Designing a minibinder for Perkinsus RPABC3

The target is subunit RPABC3 of DNA-directed RNA polymerases I, II, and III, from Perkinsus.

Target sequence: MSAIFDDMFDVKNIDDEKFDRVSRIKAQSHTYNAEIEVDINTEIYPIGDSDTLRIAIASAADANEGYQGEAAQPAIIDDYEYAMYGKVYKKMNKTVGTETVASRTIIYVSFGGLLMKLEAQRSDVDEAIRLDDRLYLLIRKVY

Starting binder sequence: QIIYKKIQYKITEQEADDLLKEYKEEIEEYEDGEYENDYTEEELKELFLSEGDYPFVSEKYLQNQ

In silico complex, binder last:
């Protein structure tokens, strides 16, 4: 069980006003030209505006076999500090500039009401992440 | 202790309504004809309010705080 998506992200904005004890984090990937906007429980996992984060997304599609009927945790989860398990509820394509064919994909995931919006190159995510997929979002800080 | 601390989190009805409003406004801006299996507003609200999978933090991280 390997990551679908794994990169370093630079924190660009932190919004603390939406929910108690939760911050909405905007971050930009180093490698994939990806943008993530995600709700994090920053009361238990503080994030600063100059942090660099290692963020991985792992499929849980085969999870029900790994723990005899429970969602299996990916093996890499032990390498991370913070994790959320959620479900993809919207997927759409985005056309940029004067393009006639969409080159970007936007994925929306709910982790029990903590939401993620991932925008990335269509070729990087379109076949790997599908509507109704179950995913782990994994985060650790880079020092 | 367990390797992870599972944090039970559930948003309020008002918070779910606010999230739905944001979602609708954003989707309206991105016109896309491919939405064969889109969730209804009722299904989205139920999903957002579900007591489900929550953030959990490794105990290794907590021990180092």
């Amino acid at each position: 069980m390997s990551a679908i998506f794994d990169d370093m992200f630079d924190v660009k904005n932190i919004d603390d006003e939406k929910f108690d004890r939760v911050s909405r984090i905007k971050a930009q990937s180093h490698t994939y030209n990806a943008e993530i906007e995600v709700d994090i429980n920053t009361e238990i996992y503080p994030i600063g505006d100059s942090d660099t984060l290692r963020i991985a997304i792992a499929s849980a599609a085969d999870a029900n076999e790994g723990y005899q009927g429970e969602a299996a945790q990916p093996a890499i989860i032990d390498d991370y500090e913070y994790a959320m398990y959620g479900k993809v509820y919207k997927k759409m394509n985005k056309t940029v500039g004067t393009e006639t064919v969409a080159s970007r994909t936007i994925i929306y995931v709910s982790f029990g009401g903590l939401l993620m919006k991932l925008e990335a190159q269509r070729s990087d995510v379109d076949e790997a992440i599908r509507l109704d997929d179950r995913l782990y979002l994994l985060i650790r800080k880079v020092y | 202790q367990i390797i992870y601390k599972k944090i039970q989190y559930k948003i309020t009805e008002q918070e779910a309504d606010d999230l739905l409003k944001e979602y609708k406004e954003e989707i309206e801006e991105y016109e896309d004809g491919e939405y064969e299996n889109d969730y209804t507003e009722e299904e989205l609200k139920e999903l957002f309010l579900s007591e489900g999978d929550y953030p959990f933090v490794s105990e290794k991280y907590l021990q180092n705080q």

Every structure and binding outcome described here comes from computation, with no experimental measurement behind it.

1. What happens when the binder takes Y9T, E22W and E26I together? Computed binding goes down. In the parent sequence, Tyr9 rests against target Val22 and Leu114. On the first helix, Glu22 forms salt bridges with target Lys18 and Arg24, and Glu26 pairs with target Lys117 and hydrogen-bonds to Tyr108. Removing both acids plausibly hurts, but the new design cannot be placed reliably, and no single change can be blamed.

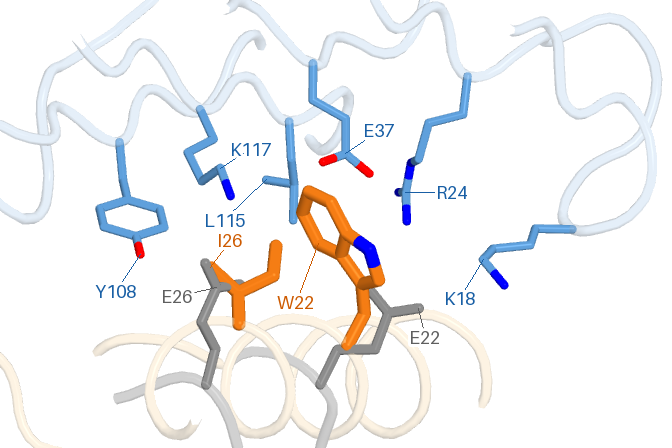
E22W and E26I near target Lys18, Arg24, Tyr108 and Lys117, with old side chains gray, new ones orange and target residues blue. These views use one predicted model apiece and draw its polar contacts as dashes; the text follows the consensus of the predictions, so the two can differ.

2. How does P55I, in the binder's second strand, fare? It ranks far better and becomes the parent sequence. Like proline, isoleucine touches target Tyr82, Met84 and Leu114. Next door, binder Tyr54 gains a backbone hydrogen bond to target Tyr85 and contacts with Phe111 and Gly112. Isoleucine suits a strand better than proline does, which may let this stretch settle against the target.

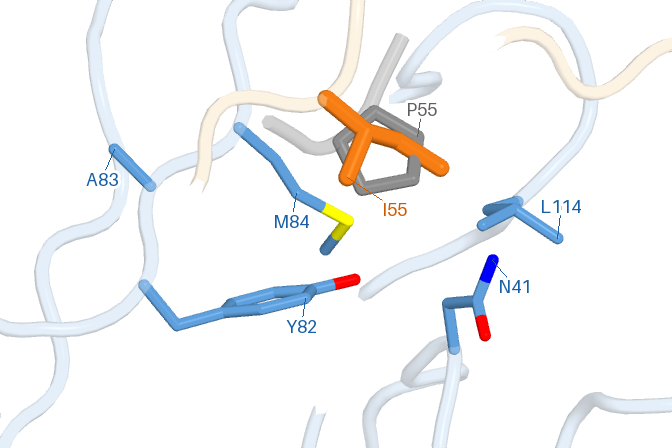
P55I beside target Tyr82, Met84 and Leu114.

3. What does the loop change D53A do? It is predicted to be harmful. Binder Asp53 only grazes target Tyr85, whereas alanine lies against target Leu114. Binder Ile55 trades Leu114 for target Asn41, and Tyr54 leaves target Phe111 and Gly112, so the new contact may come at its neighbours' expense.

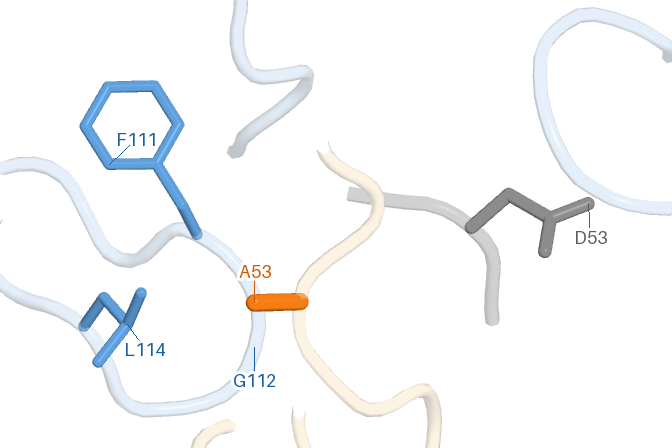
D53A near target Phe111, Gly112 and Leu114, with the old binder laid onto the new pose.

4. How does F56V affect the second strand? The design comes out far behind in the prediction. Valine keeps the backbone hydrogen bond and packing with target Ala83 but does not reach Tyr136. Binder Tyr54 also loses its bond to target Tyr85 and its contacts with Phe111 and Gly112, suggesting that the ring helps seat the whole segment.

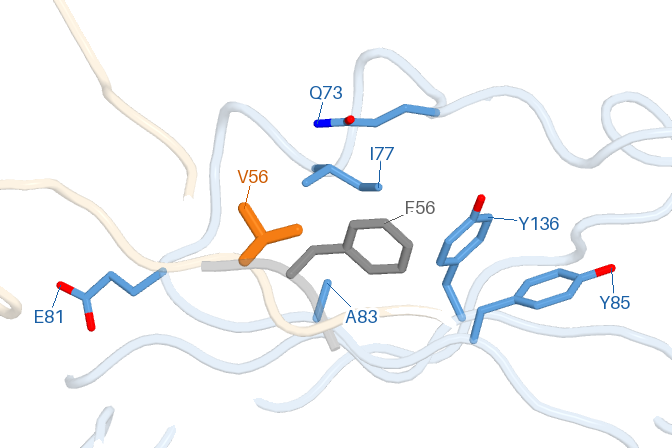
F56V with target Ala83, Tyr85 and Tyr136.

5. What about F56Y at the same position? It ranks worse. Tyrosine holds on to target Ala83 but meets Gln73 in place of Tyr136, and binder Tyr54 again leaves target Phe111 and Gly112. Keeping a similar ring may limit the damage, while the added hydroxyl seems to alter its fit.

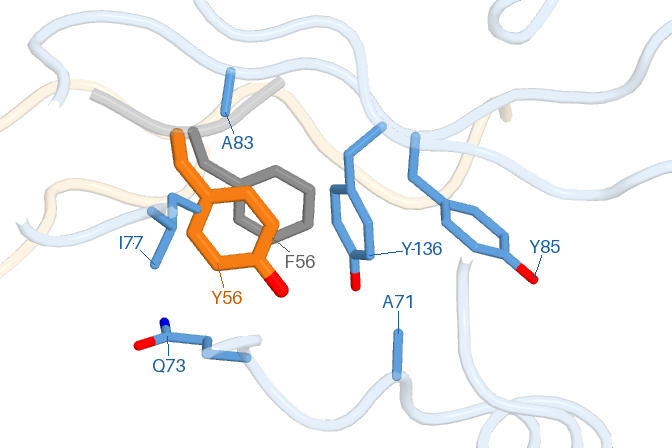
F56Y with target Gln73, Ala83 and Tyr136.

6. What follows from F48I, in the binder's second helix? Computed binding drops sharply. Phe48 lies against target Tyr89, Ser110 and Leu115 and shares a backbone hydrogen bond with Gly113. Isoleucine touches only Gly113 and Leu115, and binder Glu26 loses target Tyr108. The shorter, branched side chain probably cannot span this patch.

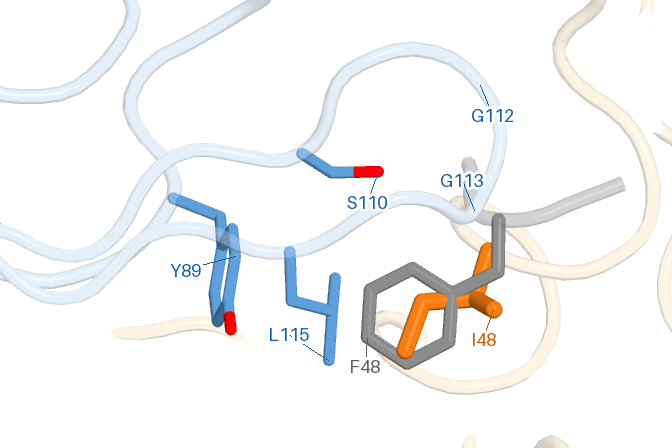
F48I among target Tyr89, Ser110, Gly113 and Leu115.

7. Where do E26Q, E34R and G52S leave the design? It falls behind in the prediction. Binder Gln26 still hydrogen-bonds to target Tyr108 but, being neutral, has no salt bridge with Lys117. Binder Arg34 gives up a hydrogen bond to target Asn93, while position 52 makes no lasting contact either way. The lost charge pair is a plausible cause, though it is not tested alone.

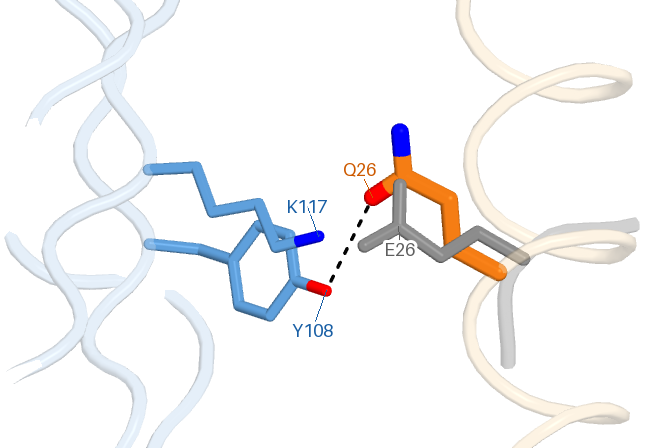
E26Q beside target Tyr108 and Lys117.

8. How do K6E, E22I and E34Q compare with the parent sequence? Together they rank far worse. Binder Ile22 cannot form the salt bridges to target Lys18 and Arg24, Gln34 merely brushes target Met92 and Asn93, and position 6 loses a faint contact with target Glu70. Binder Glu26 also parts from target Lys117, so weaker charge pairing may explain the combined result.

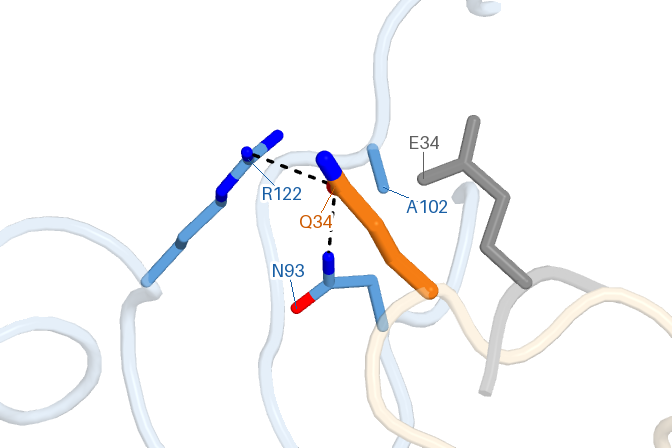
E34Q near target Asn93, Ala102 and Arg122.

9. What does F48L do in the second helix? It is predicted to be very harmful. Leucine retains target Leu115 but loses Tyr89, Ser110 and the backbone bond to Gly113. As with isoleucine, being hydrophobic appears insufficient without the breadth of a ring.

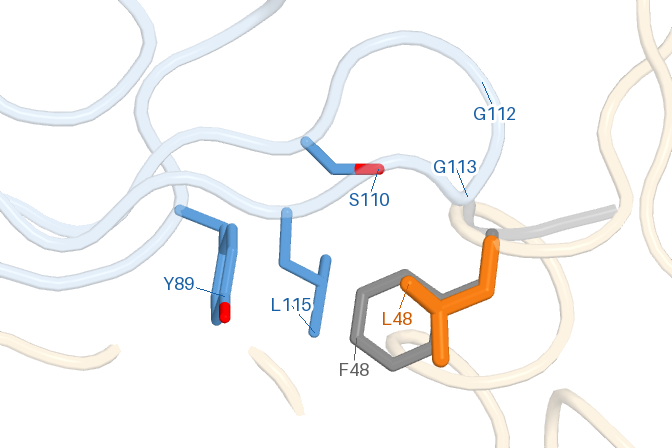
F48L among target Tyr89, Ser110 and Leu115.

10. What is the effect of E15G, L19P and E36R? Computed binding goes down steeply, and the binder shifts. Its positions 15 and 19 both let go of target Phe19, and position 19 also leaves target Leu115. Binder Arg36 brings a positive charge close to target Lys87. Glycine and proline tend to destabilize helices, so damage to the first helix, lost packing and repulsion could all contribute.

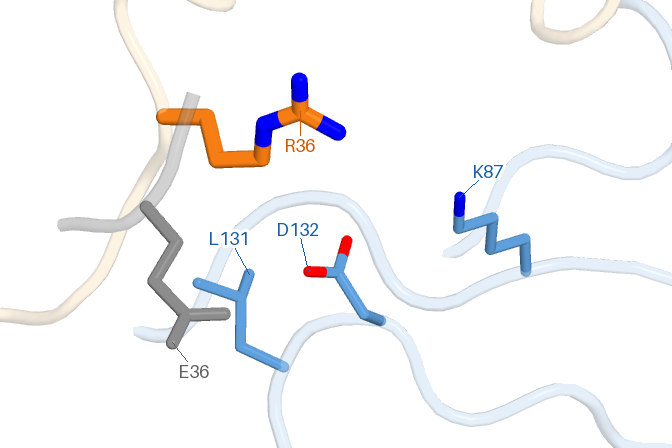
E36R near target Lys87, Leu131 and Asp132, with the old binder laid onto the new pose.

11. How does F48S fare? It ranks far worse. No dependable binding arrangement emerges, so the new contacts are unknown. Small, polar serine presumably cannot replace the ring against target Tyr89, Ser110 and Leu115.

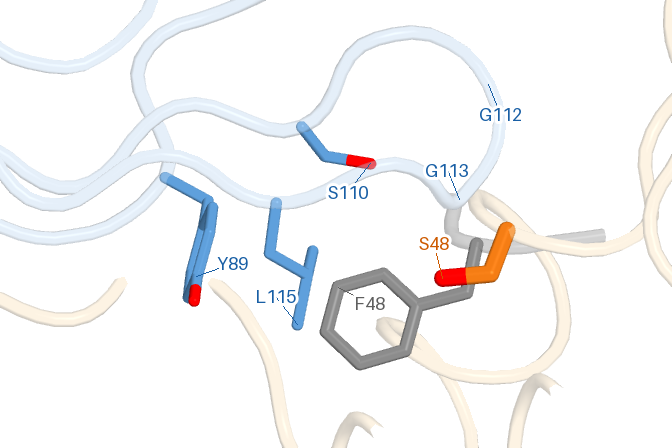
F48S with target Tyr89, Ser110 and Leu115.

12. What do I2V, E15Q and V57I do together? The design comes out ahead in the prediction, and all three changes join the parent sequence. Binder Ile57 keeps target Ile44 and Tyr82 and, with its extra carbon, also reaches Tyr45. Binder Val2 touches and hydrogen-bonds to target Asp78 where Ile2 had no stable partner, and Tyr4 gains a bond to the backbone of target Tyr80. Binder Gln15 only skims target Phe19, which Glu15 lay against. The gains seem to outweigh that loss, but the credit cannot be divided.

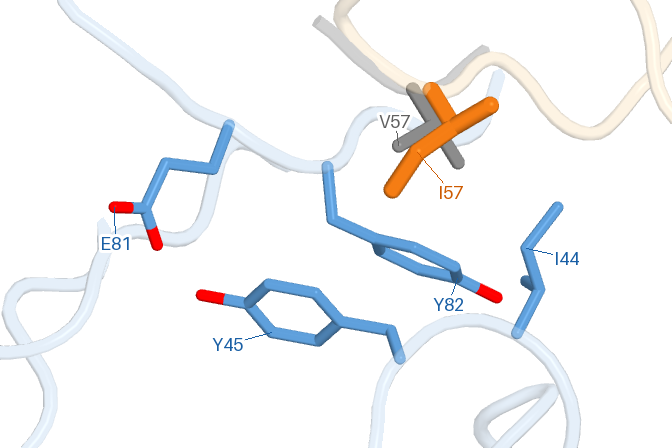
V57I beside target Ile44, Tyr45 and Tyr82.

13. What happens with Y54E, just before the second strand? Computed binding falls a long way. Glutamate preserves the backbone hydrogen bond with target Tyr85 but loses the ring's packing against Tyr85, Phe111 and Gly112. A flexible, charged side chain is probably a poor cover for this aromatic surface.

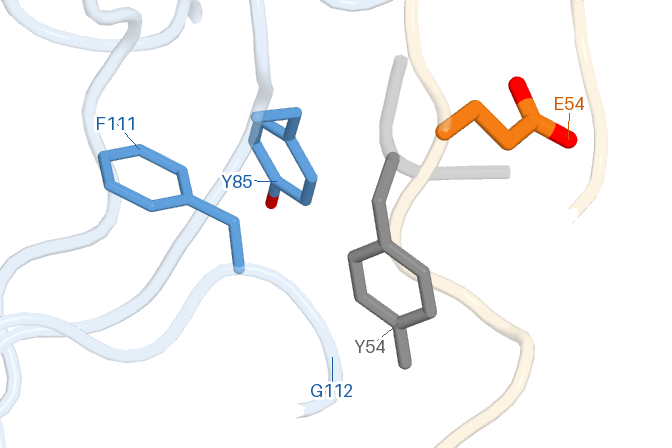
Y54E with target Tyr85, Phe111 and Gly112.

14. Does the loop change I7L make a difference? It is predicted to be harmful. Both side chains touch target Ile44, but binder Tyr9 loses its hydrogen bond to the backbone of target Asp20. The different branching may nudge the loop out of position.

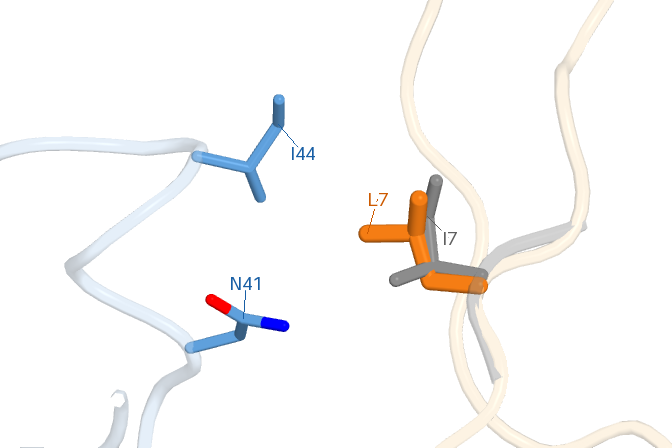
I7L near target Asn41 and Ile44.

15. How does D32E, in the loop after the first helix, compare? It ranks about the same and is not kept. Binder Asp32 hardly reaches target Asn93, and glutamate finds no regular partner. Binder Tyr39 loses contact with target Tyr89 at no evident cost.

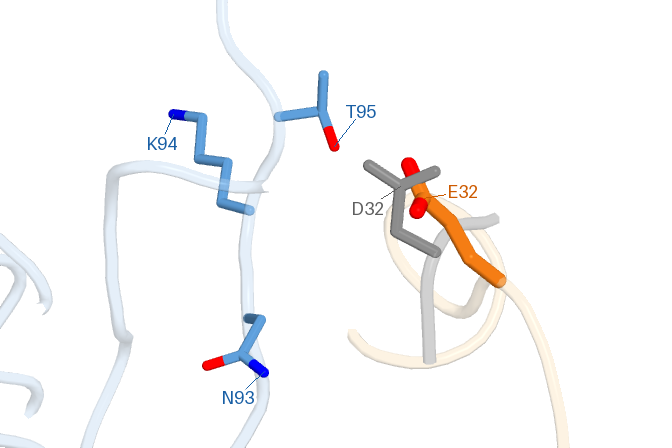
D32E near target Asn93, Lys94 and Thr95.

16. What does the larger ring of F56W bring? The design lands far behind in the prediction. Tryptophan keeps target Ala83 and adds Met84, Tyr85 and Tyr136, yet binder Tyr30, Tyr39 and Leu62 lose target Lys94, Tyr89 and Ile44, respectively. Making room for it may disturb the wider fit. With valine and tyrosine also ranking lower, this site appears particular about shape.

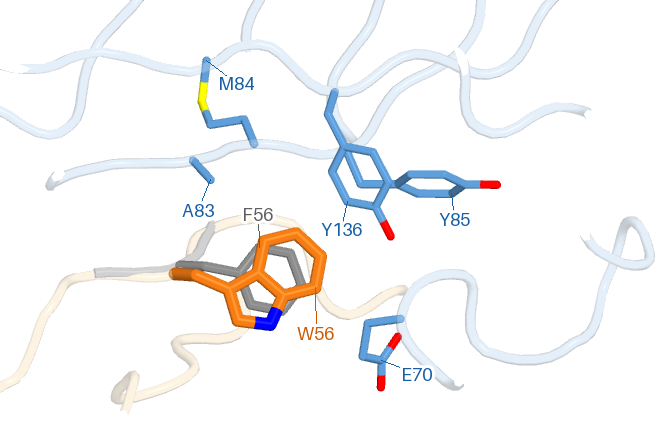
F56W with target Ala83, Met84, Tyr85 and Tyr136.

17. What comes of the loop change N37E? It is predicted to be harmless but no help, so the parent sequence stays. Binder Asn37 only brushes target Leu131, and glutamate makes no lasting contact. Elsewhere, binder Ile27 gains target Lys90 and Tyr108 while Ile7 loses target Ile44, shifts that may offset each other.

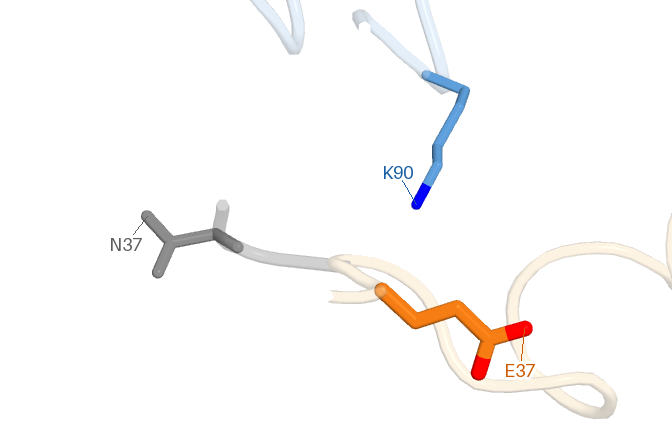
N37E near target Lys90, with the old binder laid onto the new pose.

The best overall is design 12, which carries I2V, E15Q, P55I and V57I. It ranks far better than the start, and its interface is predicted with confidence.

Final binder sequence: QVIYKKIQYKITEQQADDLLKEYKEEIEEYEDGEYENDYTEEELKELFLSEGDYIFISEKYLQNQ

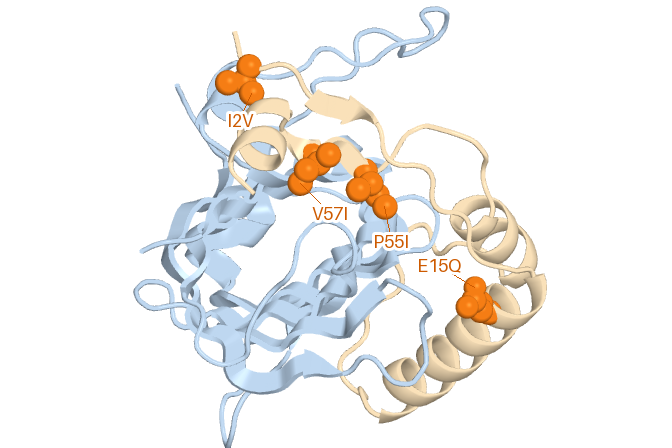
The final complex, with the target pale blue, the binder pale orange and side chains that differ from the start shown as orange spheres.

The predictions favor a binder whose residues 54 to 58 pair backbone to backbone with target Tyr85, Ala83 and Glu81. Along that stretch, they prefer Tyr54 over target Phe111 and Gly112, isoleucine rather than proline at 55, and phenylalanine at 56. Ile57 fits against target Ile44, Tyr45 and Tyr82, though it is tested only alongside other changes. In the second helix, binder Phe48 covers target Tyr89, Ser110 and Leu115 and far outranks every replacement tried.

Evidence from combined changes also favors acids at binder positions 22 and 26, facing target Lys18, Arg24 and Lys117, and an intact first helix with Leu19 against target Phe19. Binder Ile7 and Asp53 are better kept, while loop positions 32 and 37 tolerate glutamate. The predictions argue against shrinking the rings at 48, 54 and 56, enlarging the one at 56, or removing the paired acids.